The target was a protein of the Hsp20/alpha crystallin family, the small heat shock proteins, from Chloroflexota; the sequence used may represent only one domain. The binder was an antibody Fv of 225 residues, numbered here sequentially along each chain and not by an antibody scheme. Residues marked VH or VL belong to the binder, and unmarked residues to the target. All structures and binding outcomes below were predicted computationally, and none was measured.

Target sequence: MIRSTRTHRPPTDVIELADKILVLVEIAGMQTEDLNISLHEKRLTISGRRKKPEHHQAAYHQLEIGFGDFKVELDLPWTIEKDDVTATYEAGLLAVELPRKTSRTIPIVDVSGDA

Starting design: VH: EVQLVESGGGLVQPGGSLRLSCAASGFTISSYPMHWVRQAPGKGLEWVAAIKVKGDRTYYADSVKGRFTISADTSKNTAYLQMNSLRAEDTAVYYCSRRISPFKQDVWGQGTLVTVSS VL: DIQMTQSPSSLSASVGDRVTITCRASQDIYIFLAWYQQKPGKAPKLLIYSASNLKSGVPSRFSGSRSGTDFTLTISSLQPEDFATYYCQQVLIEPHTFGQGTKVEIK

Predicted starting complex, target first:
């Protein structure tokens, strides 16, 4: 019996664009509720657990698929607008869009009855 | 049923302006990016602009930057394309489309024709 | 901007033929590619997303594949209703550029 506990680091591409960063993580066999994404200032953490299928009455000859806990940690080049972060999982690819925090324009508010 | 209906096309002189509307039904435009795509007569499809209403972010093709403005009115569930300083090469059918995921634009309107001619 | 080079620009084929249309991206777009069908006077119709996934309701004679930055739309047995123009679109990075289109004429 092989006993192994380790954190898998899936293949990850980071694409810096003018107004956003795209983080693409190749992680098959997940459901969205199993994925955790957190962002503290410029530190992005993506984590989760890929459960190993159980095969009763089986002998394993080769085990190379990275089941168990996984984590991706990235230091981002700019401050991110957290409220506009989106994440989508499809076809084994997690796509996280991290928009650059922009200078806000402080509006001069006309309160005379405009919605 | 999810639908998009474009309106506001017509004949305009060069240098003029038009505002196109894209009325959405069956979903809330604040939830999905909205896109404009145009097609000149006998030509291929050209991506024009997009808006992510959540976060108030807009994107433009270089051919229209500074002249076109995409916007949305969530209370009317309608996206808009304000087209200024129109040129003959802006003559096209303009489609609006919803992008339901990063991988697909699944709903398209039937288009509205803009003709820029003297 | 990412350029999408589509070929051929047009083709003629008979009902029952296997038709192949290719699209090459100027840089890696992973699986962020869609294929559309457009009939004259109509809006584009999504056929394939994520390079190879058929949209619900699209006939199984349509398929998509990827090899690096080369993408292929295949119609395994051309039908009369498949007379149309086909476009690829990259959807990774704005502007979401289209290929030039391929007009399929049934002979």
């Amino acid at each position: 019996m092989i006993r192994s506990t380790r954190t898998h680091r899936p293949p990850t591409d980071v694409i810096e664009l003018a107004d956003k960063i795209l983080v693409l993580v190749e992680i098959a066999g997940m459901q969205t509720e199993d994925l955790n994404i957190s962002l503290h200032e410029k530190r992005l953490t993506i984590s989760g657990r890929r459960k190993k299928p159980e095969h009763h009455q089986a002998a394993y000859h080769q085990l190379e698929i990275g089941f168990g806990d996984f984590k991706v940690e990235l230091d981002l080049p700019w401050t991110i607008e957290k409220d506009d972060v989106t994440a989508t999982y499809e076809a084994g690819l997690l796509a996280v869009e991290l928009p650059r925090k922009t200078s806000r324009t402080i509006p001069i508010v006309d309160v005379s009855g405009d919605a | 049923e999810v639908q998009l209906v474009e309106s506001g096309g017509g004949l305009v002189q060069p240098g003029g302006s038009l505002r196109l509307s894209c009325a959405a039904s069956g979903f809330t435009i604040s939830s999905y990016p909205m896109h404009w795509v145009r097609q000149a007569p006998g030509k291929g499809l050209e991506w024009v602009a997009a808006i992510k209403v959540k976060g108030d972010r807009t994107y433009y093709a270089d051919s229209v930057k500074g002249r076109f403005t995409i916007s949305a009115d969530t209370s009317k569930n309608t996206a808009y394309l304000q087209m200024n300083s129109l040129r003959a090469e802006d003559t096209a059918v303009y489609y609006c489309s919803r992008r339901i995921s990063p991988f697909k634009q699944d709903v398209w309107g039937q288009g509205t024709l803009v003709t820029v001619s003297s | 901007d990412i350029q999408m080079t589509q070929s051929p620009s047009s083709l003629s084929a008979s009902v029952g033929d296997r038709v192949t249309i290719t699209c090459r991206a100027s840089q890696d777009i992973y699986i962020f590619l869609a294929w559309y069908q457009q009939k004259p006077g109509k809006a584009p119709k999504l056929l394939i997303y994520s390079a190879s996934n058929l949209k619900s309701g699209v006939p199984s004679r349509f398929s998509g594949s990827r090899s690096g930055t080369d993408f292929t739309l295949t119609i395994s047995s051309l039908q009369p209703e498949d007379f149309a123009t086909y476009y690829c679109q990259q959807v990774l990075i704005e502007p979401h550029t289209f290929g030039q289109g391929t007009k399929v004429e049934i002979k």

The site lay mainly on strands, where the nonpolar Ile15, Leu17, Leu22, Leu24, Leu93, Ala95 and Pro99 were accompanied by the polar Asp13, Lys20, Thr88, Glu90 and Glu97. Loops contributed Asp19, Ala91 and Arg100, among others, and a helical turn supplied Asp83 and Asp84. In the starting model, VL covered the leucines, CDR-H3 lay over Thr88 and Glu90, and CDR-H2 reached Asp19, Glu97, Pro99 and Arg100. Each variant was built from, and compared with, the current lead, initially the starting design.

The first variant combined VH Y59W in CDR-H2 with VL L92V in CDR-L3, and was far inferior by the score. VH Tyr59 had rested against Asp19 and hydrogen-bonded to it, while VL Leu92 had touched Leu22. Tryptophan lacks the tyrosine hydroxyl and valine has a shorter reach than leucine, so either contact may have suffered. The variant could not be placed reliably on the target, and the two effects could not be separated.

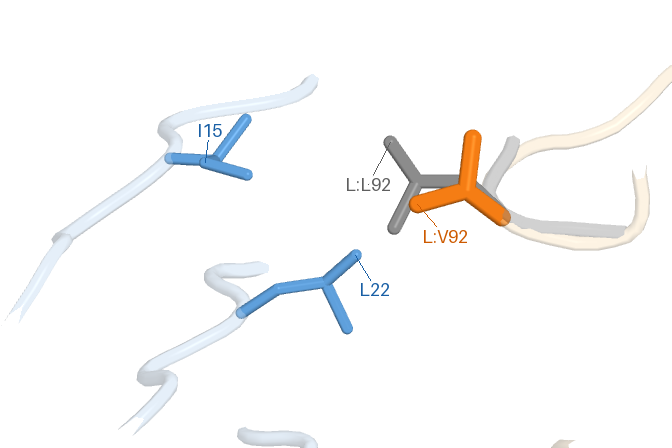
VL L92V near Ile15 and Leu22, with the variant laid onto the earlier design's pose; close-ups show the old side chain in gray, the new one in orange and target residues in blue. Only one of the repeated predictions is pictured each time, with dashes for its possible hydrogen bonds; the text follows the consensus of the predictions, so the two can differ.

VH G55D, also in CDR-H2, likewise proved far inferior. The glycine had only grazed Asp84, and no dependable pose emerged for the aspartate. Repulsion between two neighboring carboxylates was a plausible cause.

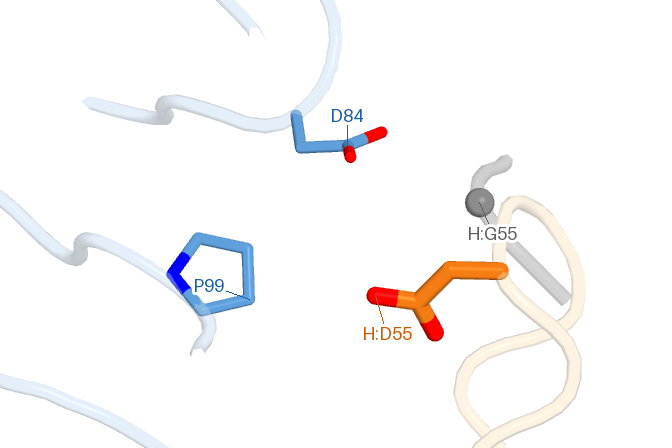
VH G55D beside Asp84 and Pro99.

Two positions along, VH R57N gave a variant that was greatly inferior by the score. The arginine had lain against Pro99 and hydrogen-bonded to the backbone of Arg100. The binding mode became uncertain with asparagine, which is neutral and was probably too short to do both jobs.

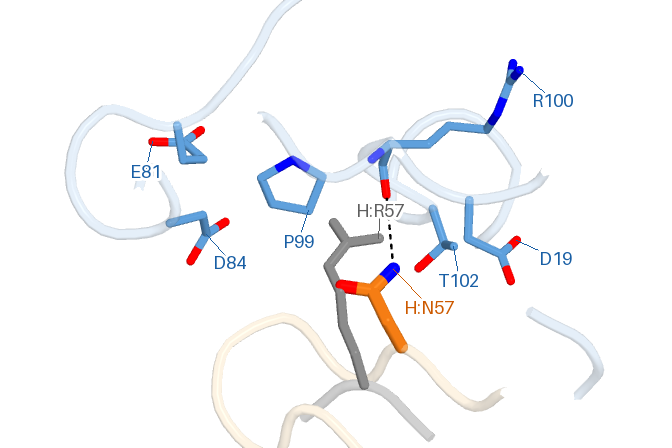
VH R57N with Asp19, Asp84, Pro99 and Arg100 among the surrounding residues.

The CDR-H3 swap VH P102F was superior by the score and became the current lead. Proline had contacted only Thr88, whereas phenylalanine kept that contact and extended to Ala95 and Glu97. A broad ring presumably suited this stretch of strand, where the small alanine leaves room above the sheet. The gain came even though VH Lys52, the salt-bridge partner of Glu97, now sat near the like-charged Lys20.

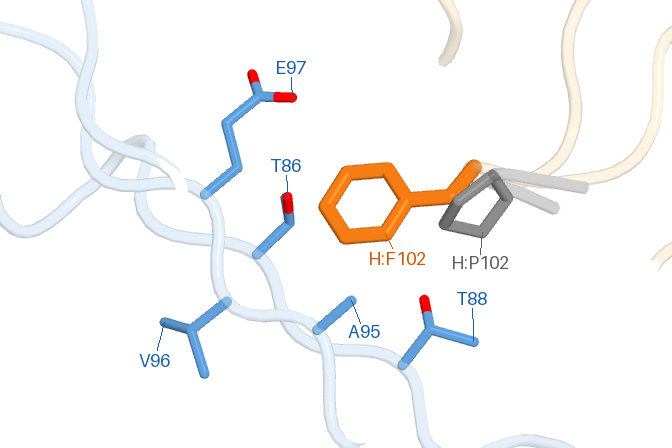
VH P102F over Thr86, Thr88, Ala95, Val96 and Glu97.

Pairing VH G55V with VH D56G produced a far inferior variant. The valine pressed against Asp84, and position 56 made no lasting contact before or after the swap. Nearby, VH Lys54 lost a hydrogen bond that it made to the backbone of Asp83 in the current lead, suggesting that the tip of CDR-H2 had been disturbed.

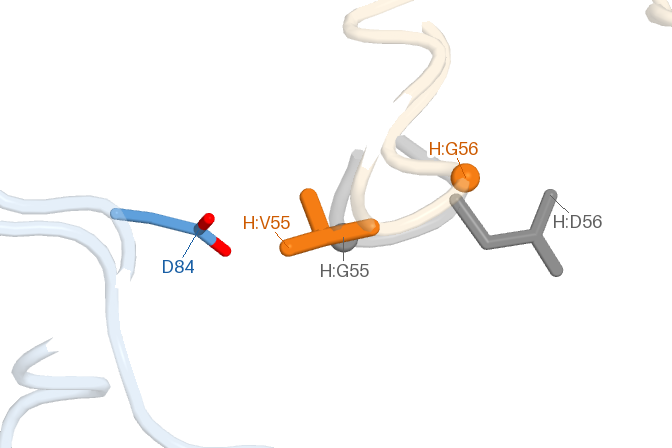
VH G55V and VH D56G near Asp84.

On its own, VH D56G was inferior by the score, though less severely. Again neither residue engaged the target, yet VH Lys54 lost its bond to Asp83 and VH Tyr59 its bond to Asp19. VL Tyr49 gained a contact with Glu90, and one like-charge pairing gave way to another, with VH Lys52 leaving Lys20 and VL Glu94 approaching Glu97. The aspartate may have helped to hold the loop in a shape that a flexible glycine maintained less well.

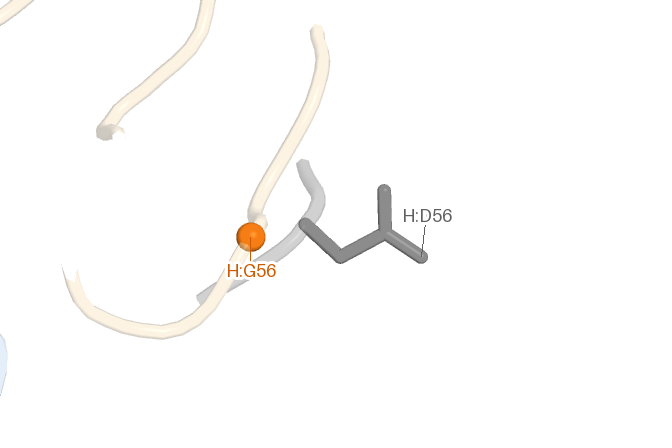
VH D56G, with no target residue close enough to be drawn.

VH T28S together with VH G55V was also inferior. Position 28, in CDR-H1, stayed clear of the target as either residue. The valine settled against Asp84 and Pro99, while VH Arg57 lost a salt bridge that it formed with Asp84 in the current lead. The new packing may not have repaid that loss in this setting, although an indirect effect of the serine could not be excluded.

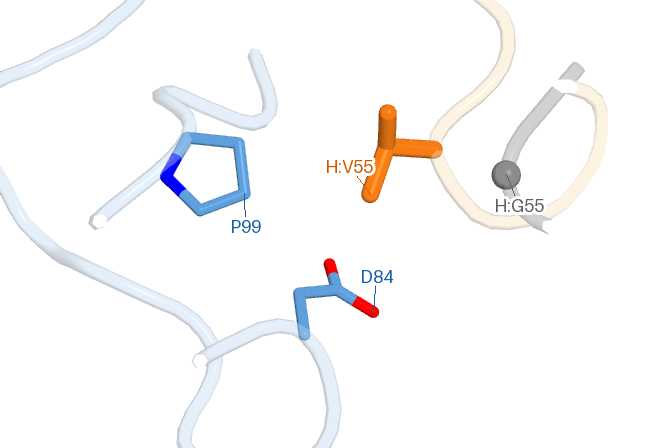
VH G55V next to Asp84 and Pro99.

A variant carrying VH S101N in CDR-H3 and VL N53T in CDR-L2 was superior by the score, and both swaps passed into the current lead. The serine had had no stable partner, but the larger asparagine reached Thr88. The threonine preserved the hydrogen bond to Glu90 made by its predecessor. In addition, VH Phe102 gained contact with Val96 and VL Tyr30 with Ile15. A closer fit along the strands was a reasonable explanation, but neither swap was tested alone.

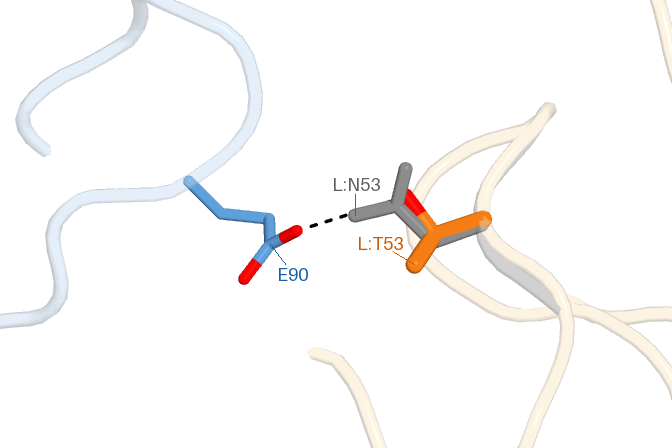
VL N53T beside Glu90, with the old binder laid onto the new pose.

The combination of VH R57H and VH I100A was inferior to this new lead. Histidine still lay against Pro99, but made neither the salt bridge to Asp84 nor the hydrogen bond to the Arg100 backbone, as might be expected of a shorter, mostly uncharged side chain. Position 100, in CDR-H3, had no persistent target contact in either form.

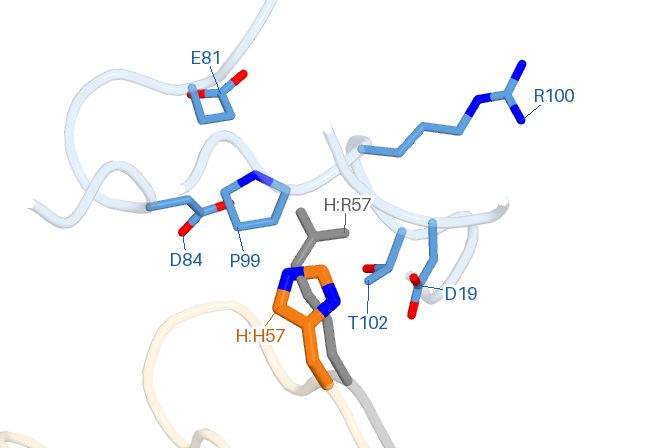
VH R57H with Asp84, Pro99, Arg100 and neighboring residues.

Next, VH K52N with VH Q105I came out inferior by the score. The CDR-H2 lysine had paired with Glu97 while sitting close to Lys20; asparagine removed the attraction and the repulsion alike. VH Lys54 also let go of Asp83, VH Asp56 came near the like-charged Asp84, and VH Phe102 picked up Thr86. Position 105, in CDR-H3, remained outside the interface. The salt bridge was probably worth more than the repulsion cost, though the paired swap left this unproven.

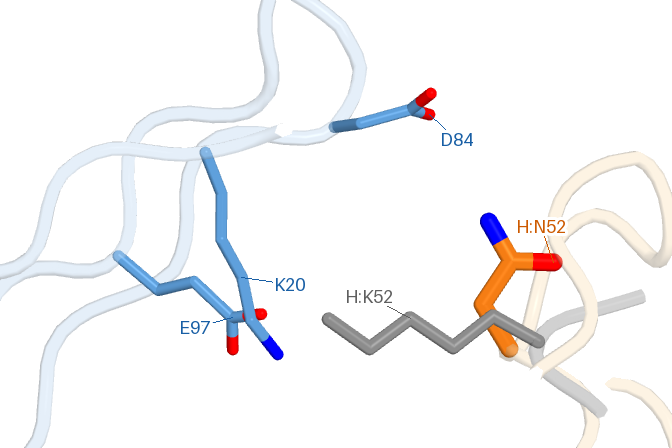
VH K52N near Lys20, Asp84 and Glu97.

Making VH F102S alongside VL S50T in CDR-L2 yielded another inferior variant. The phenylalanine had covered Thr88, Ala95, Val96 and Glu97, and serine exchanged this packing for hydrogen bonds to Thr88 and Glu97. The threonine made fuller contact with Glu90 than the serine it replaced, but the pose moved and VL Phe32 came away from Leu93. Taken with the earlier gain from VH P102F, this suggested that broad coverage at position 102 mattered more than added hydrogen bonds, which must compete with water.

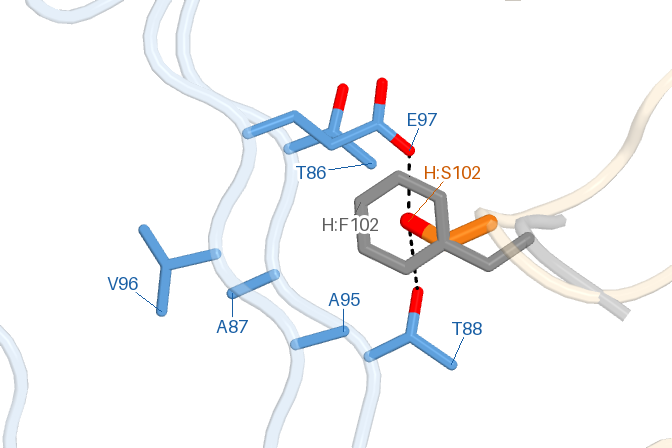
VH F102S with Thr88, Ala95, Val96, Glu97 and adjacent residues.

VH R57N and VL L92V, now made together, were far inferior by the score. The arginine had been engaging Asp84, Pro99 and Arg100, and the leucine Leu22; without them, no trustworthy pose was obtained. Because VH R57N had been very damaging by itself in an earlier design, it may have sufficed here, and the effect of the valine remained unknown.

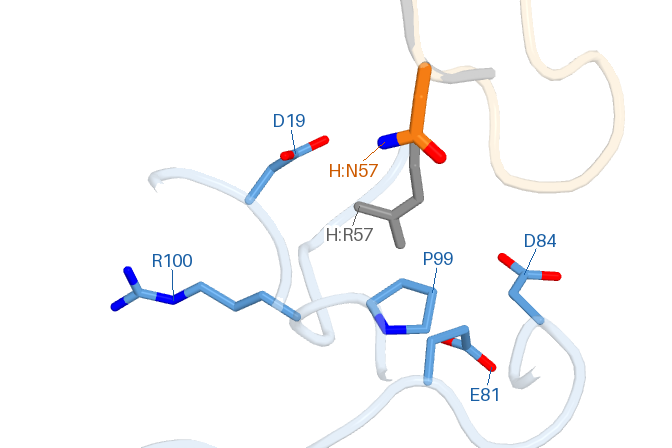
VH R57N near Asp84, Pro99 and Arg100, with the variant laid onto the earlier design's pose.

As a single swap, VH R57H was inferior. It again retained Pro99 while giving up Asp84 and the Arg100 backbone. VH Phe102 additionally touched Ala87, and VL Glu94 drew near the like-charged Glu97. Packing on the proline thus appeared to be only part of the arginine's contribution.

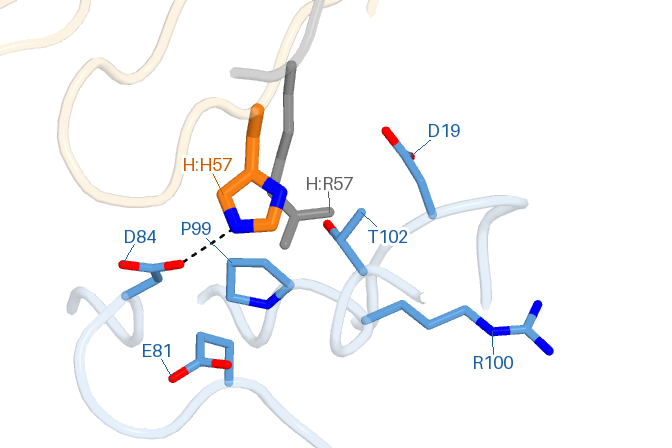
VH R57H alone, with Asp84, Pro99 and Arg100 among the residues drawn.

VH I100A by itself was about equivalent by the score and was not retained. Neither side chain held a target contact, and the only addition was between VH Phe102 and Thr86. This pointed to the histidine as the cause of the decline when the two swaps had been combined.

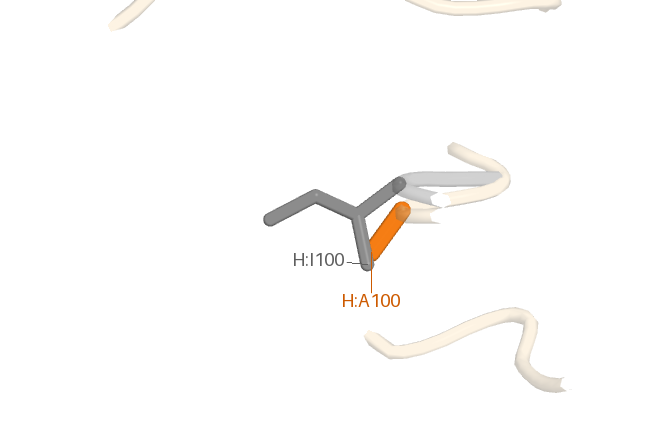
VH I100A, with no target residue near enough to be shown.

The double swap VH R57S and VH Y59V was far inferior. Serine kept none of the arginine's contacts, and valine merely brushed Asp19, to which the tyrosine had offered both a ring and a hydrogen bond. The binder shifted on the target, probably because shortening both side chains left this part of CDR-H2 with little to hold.

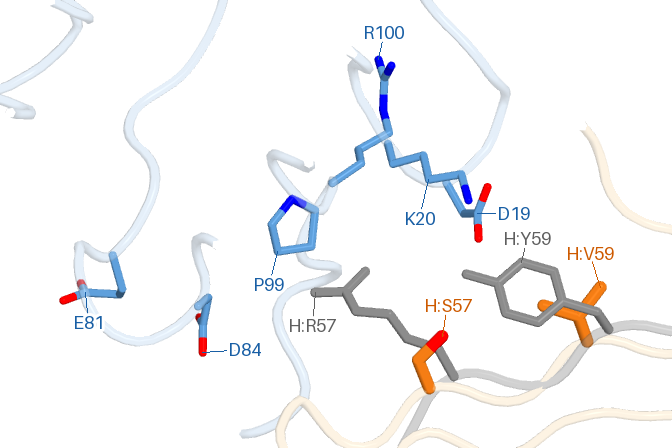
VH R57S and VH Y59V with Asp19, Asp84, Pro99, Arg100 and nearby residues.

Combining VH G55V with VL F32V in CDR-L1 gave a variant that was superior by the score and became the current lead. Where glycine had skimmed Asp84 and Arg104, VH Val55 packed against Asp84 and Pro99. VL Phe32 had covered Leu24, Leu93 and Ala95, whereas the valine scarcely reached Leu93. The pose shifted, and VH Phe102 left Thr88 for Leu22 and Leu24. VH Arg57 gave up Asp84 and Pro99 and lay against Asp19, still bonded to the Arg100 backbone. Removing one ring may have let another settle onto the leucines. Since VH G55V had appeared in two inferior variants and VL F32V was never tried alone, the gain could be assigned only to the pair.

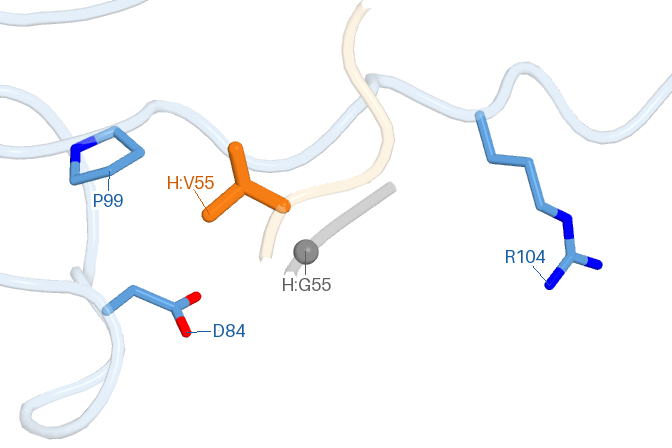
VH G55V with Asp84, Pro99 and Arg104.

This variant was the best overall. It carried VH G55V, S101N and P102F with VL F32V and N53T, was far superior to the starting design by the score, and had a confidently predicted interface.

Final design: VH: EVQLVESGGGLVQPGGSLRLSCAASGFTISSYPMHWVRQAPGKGLEWVAAIKVKVDRTYYADSVKGRFTISADTSKNTAYLQMNSLRAEDTAVYYCSRRINFFKQDVWGQGTLVTVSS VL: DIQMTQSPSSLSASVGDRVTITCRASQDIYIVLAWYQQKPGKAPKLLIYSASTLKSGVPSRFSGSRSGTDFTLTISSLQPEDFATYYCQQVLIEPHTFGQGTKVEIK

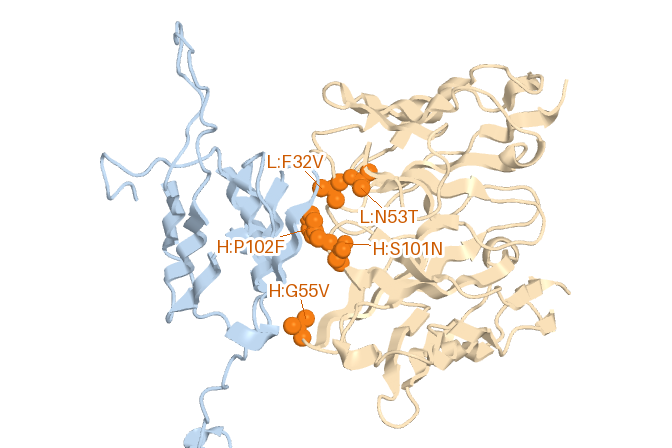
The final complex, with the target in pale blue, the binder in pale orange and side chains that differ from the start as orange spheres.

Taken together, the predictions favored broad nonpolar coverage of the strands, bordered by long polar side chains. The clearest gain came from an aromatic ring at VH 102, which ended up over Leu22, Leu24, Ala95 and Glu97. VH Phe103 and VL Tyr30, Ile31 and Ile93 completed the cover, reaching Ile15, Leu17 and Leu93, although the contacts were the only evidence for their importance. At the rim, the predictions favored arginine at VH 57 for the Arg100 backbone and, less conclusively, tyrosine at VH 59 for Asp19 and lysine at VH 52 for Glu97. VL Glu94 supplied a counter-charge for Lys20. Valines at VH 55 and VL 32 were favored as a pair, as were asparagine at VH 101 and threonine at VL 53. The predictions argued against an acidic residue at VH 55 beside Asp84, glycine at VH 56, shorter side chains at VH 57 and, probably, a small polar residue in place of the ring at VH 102.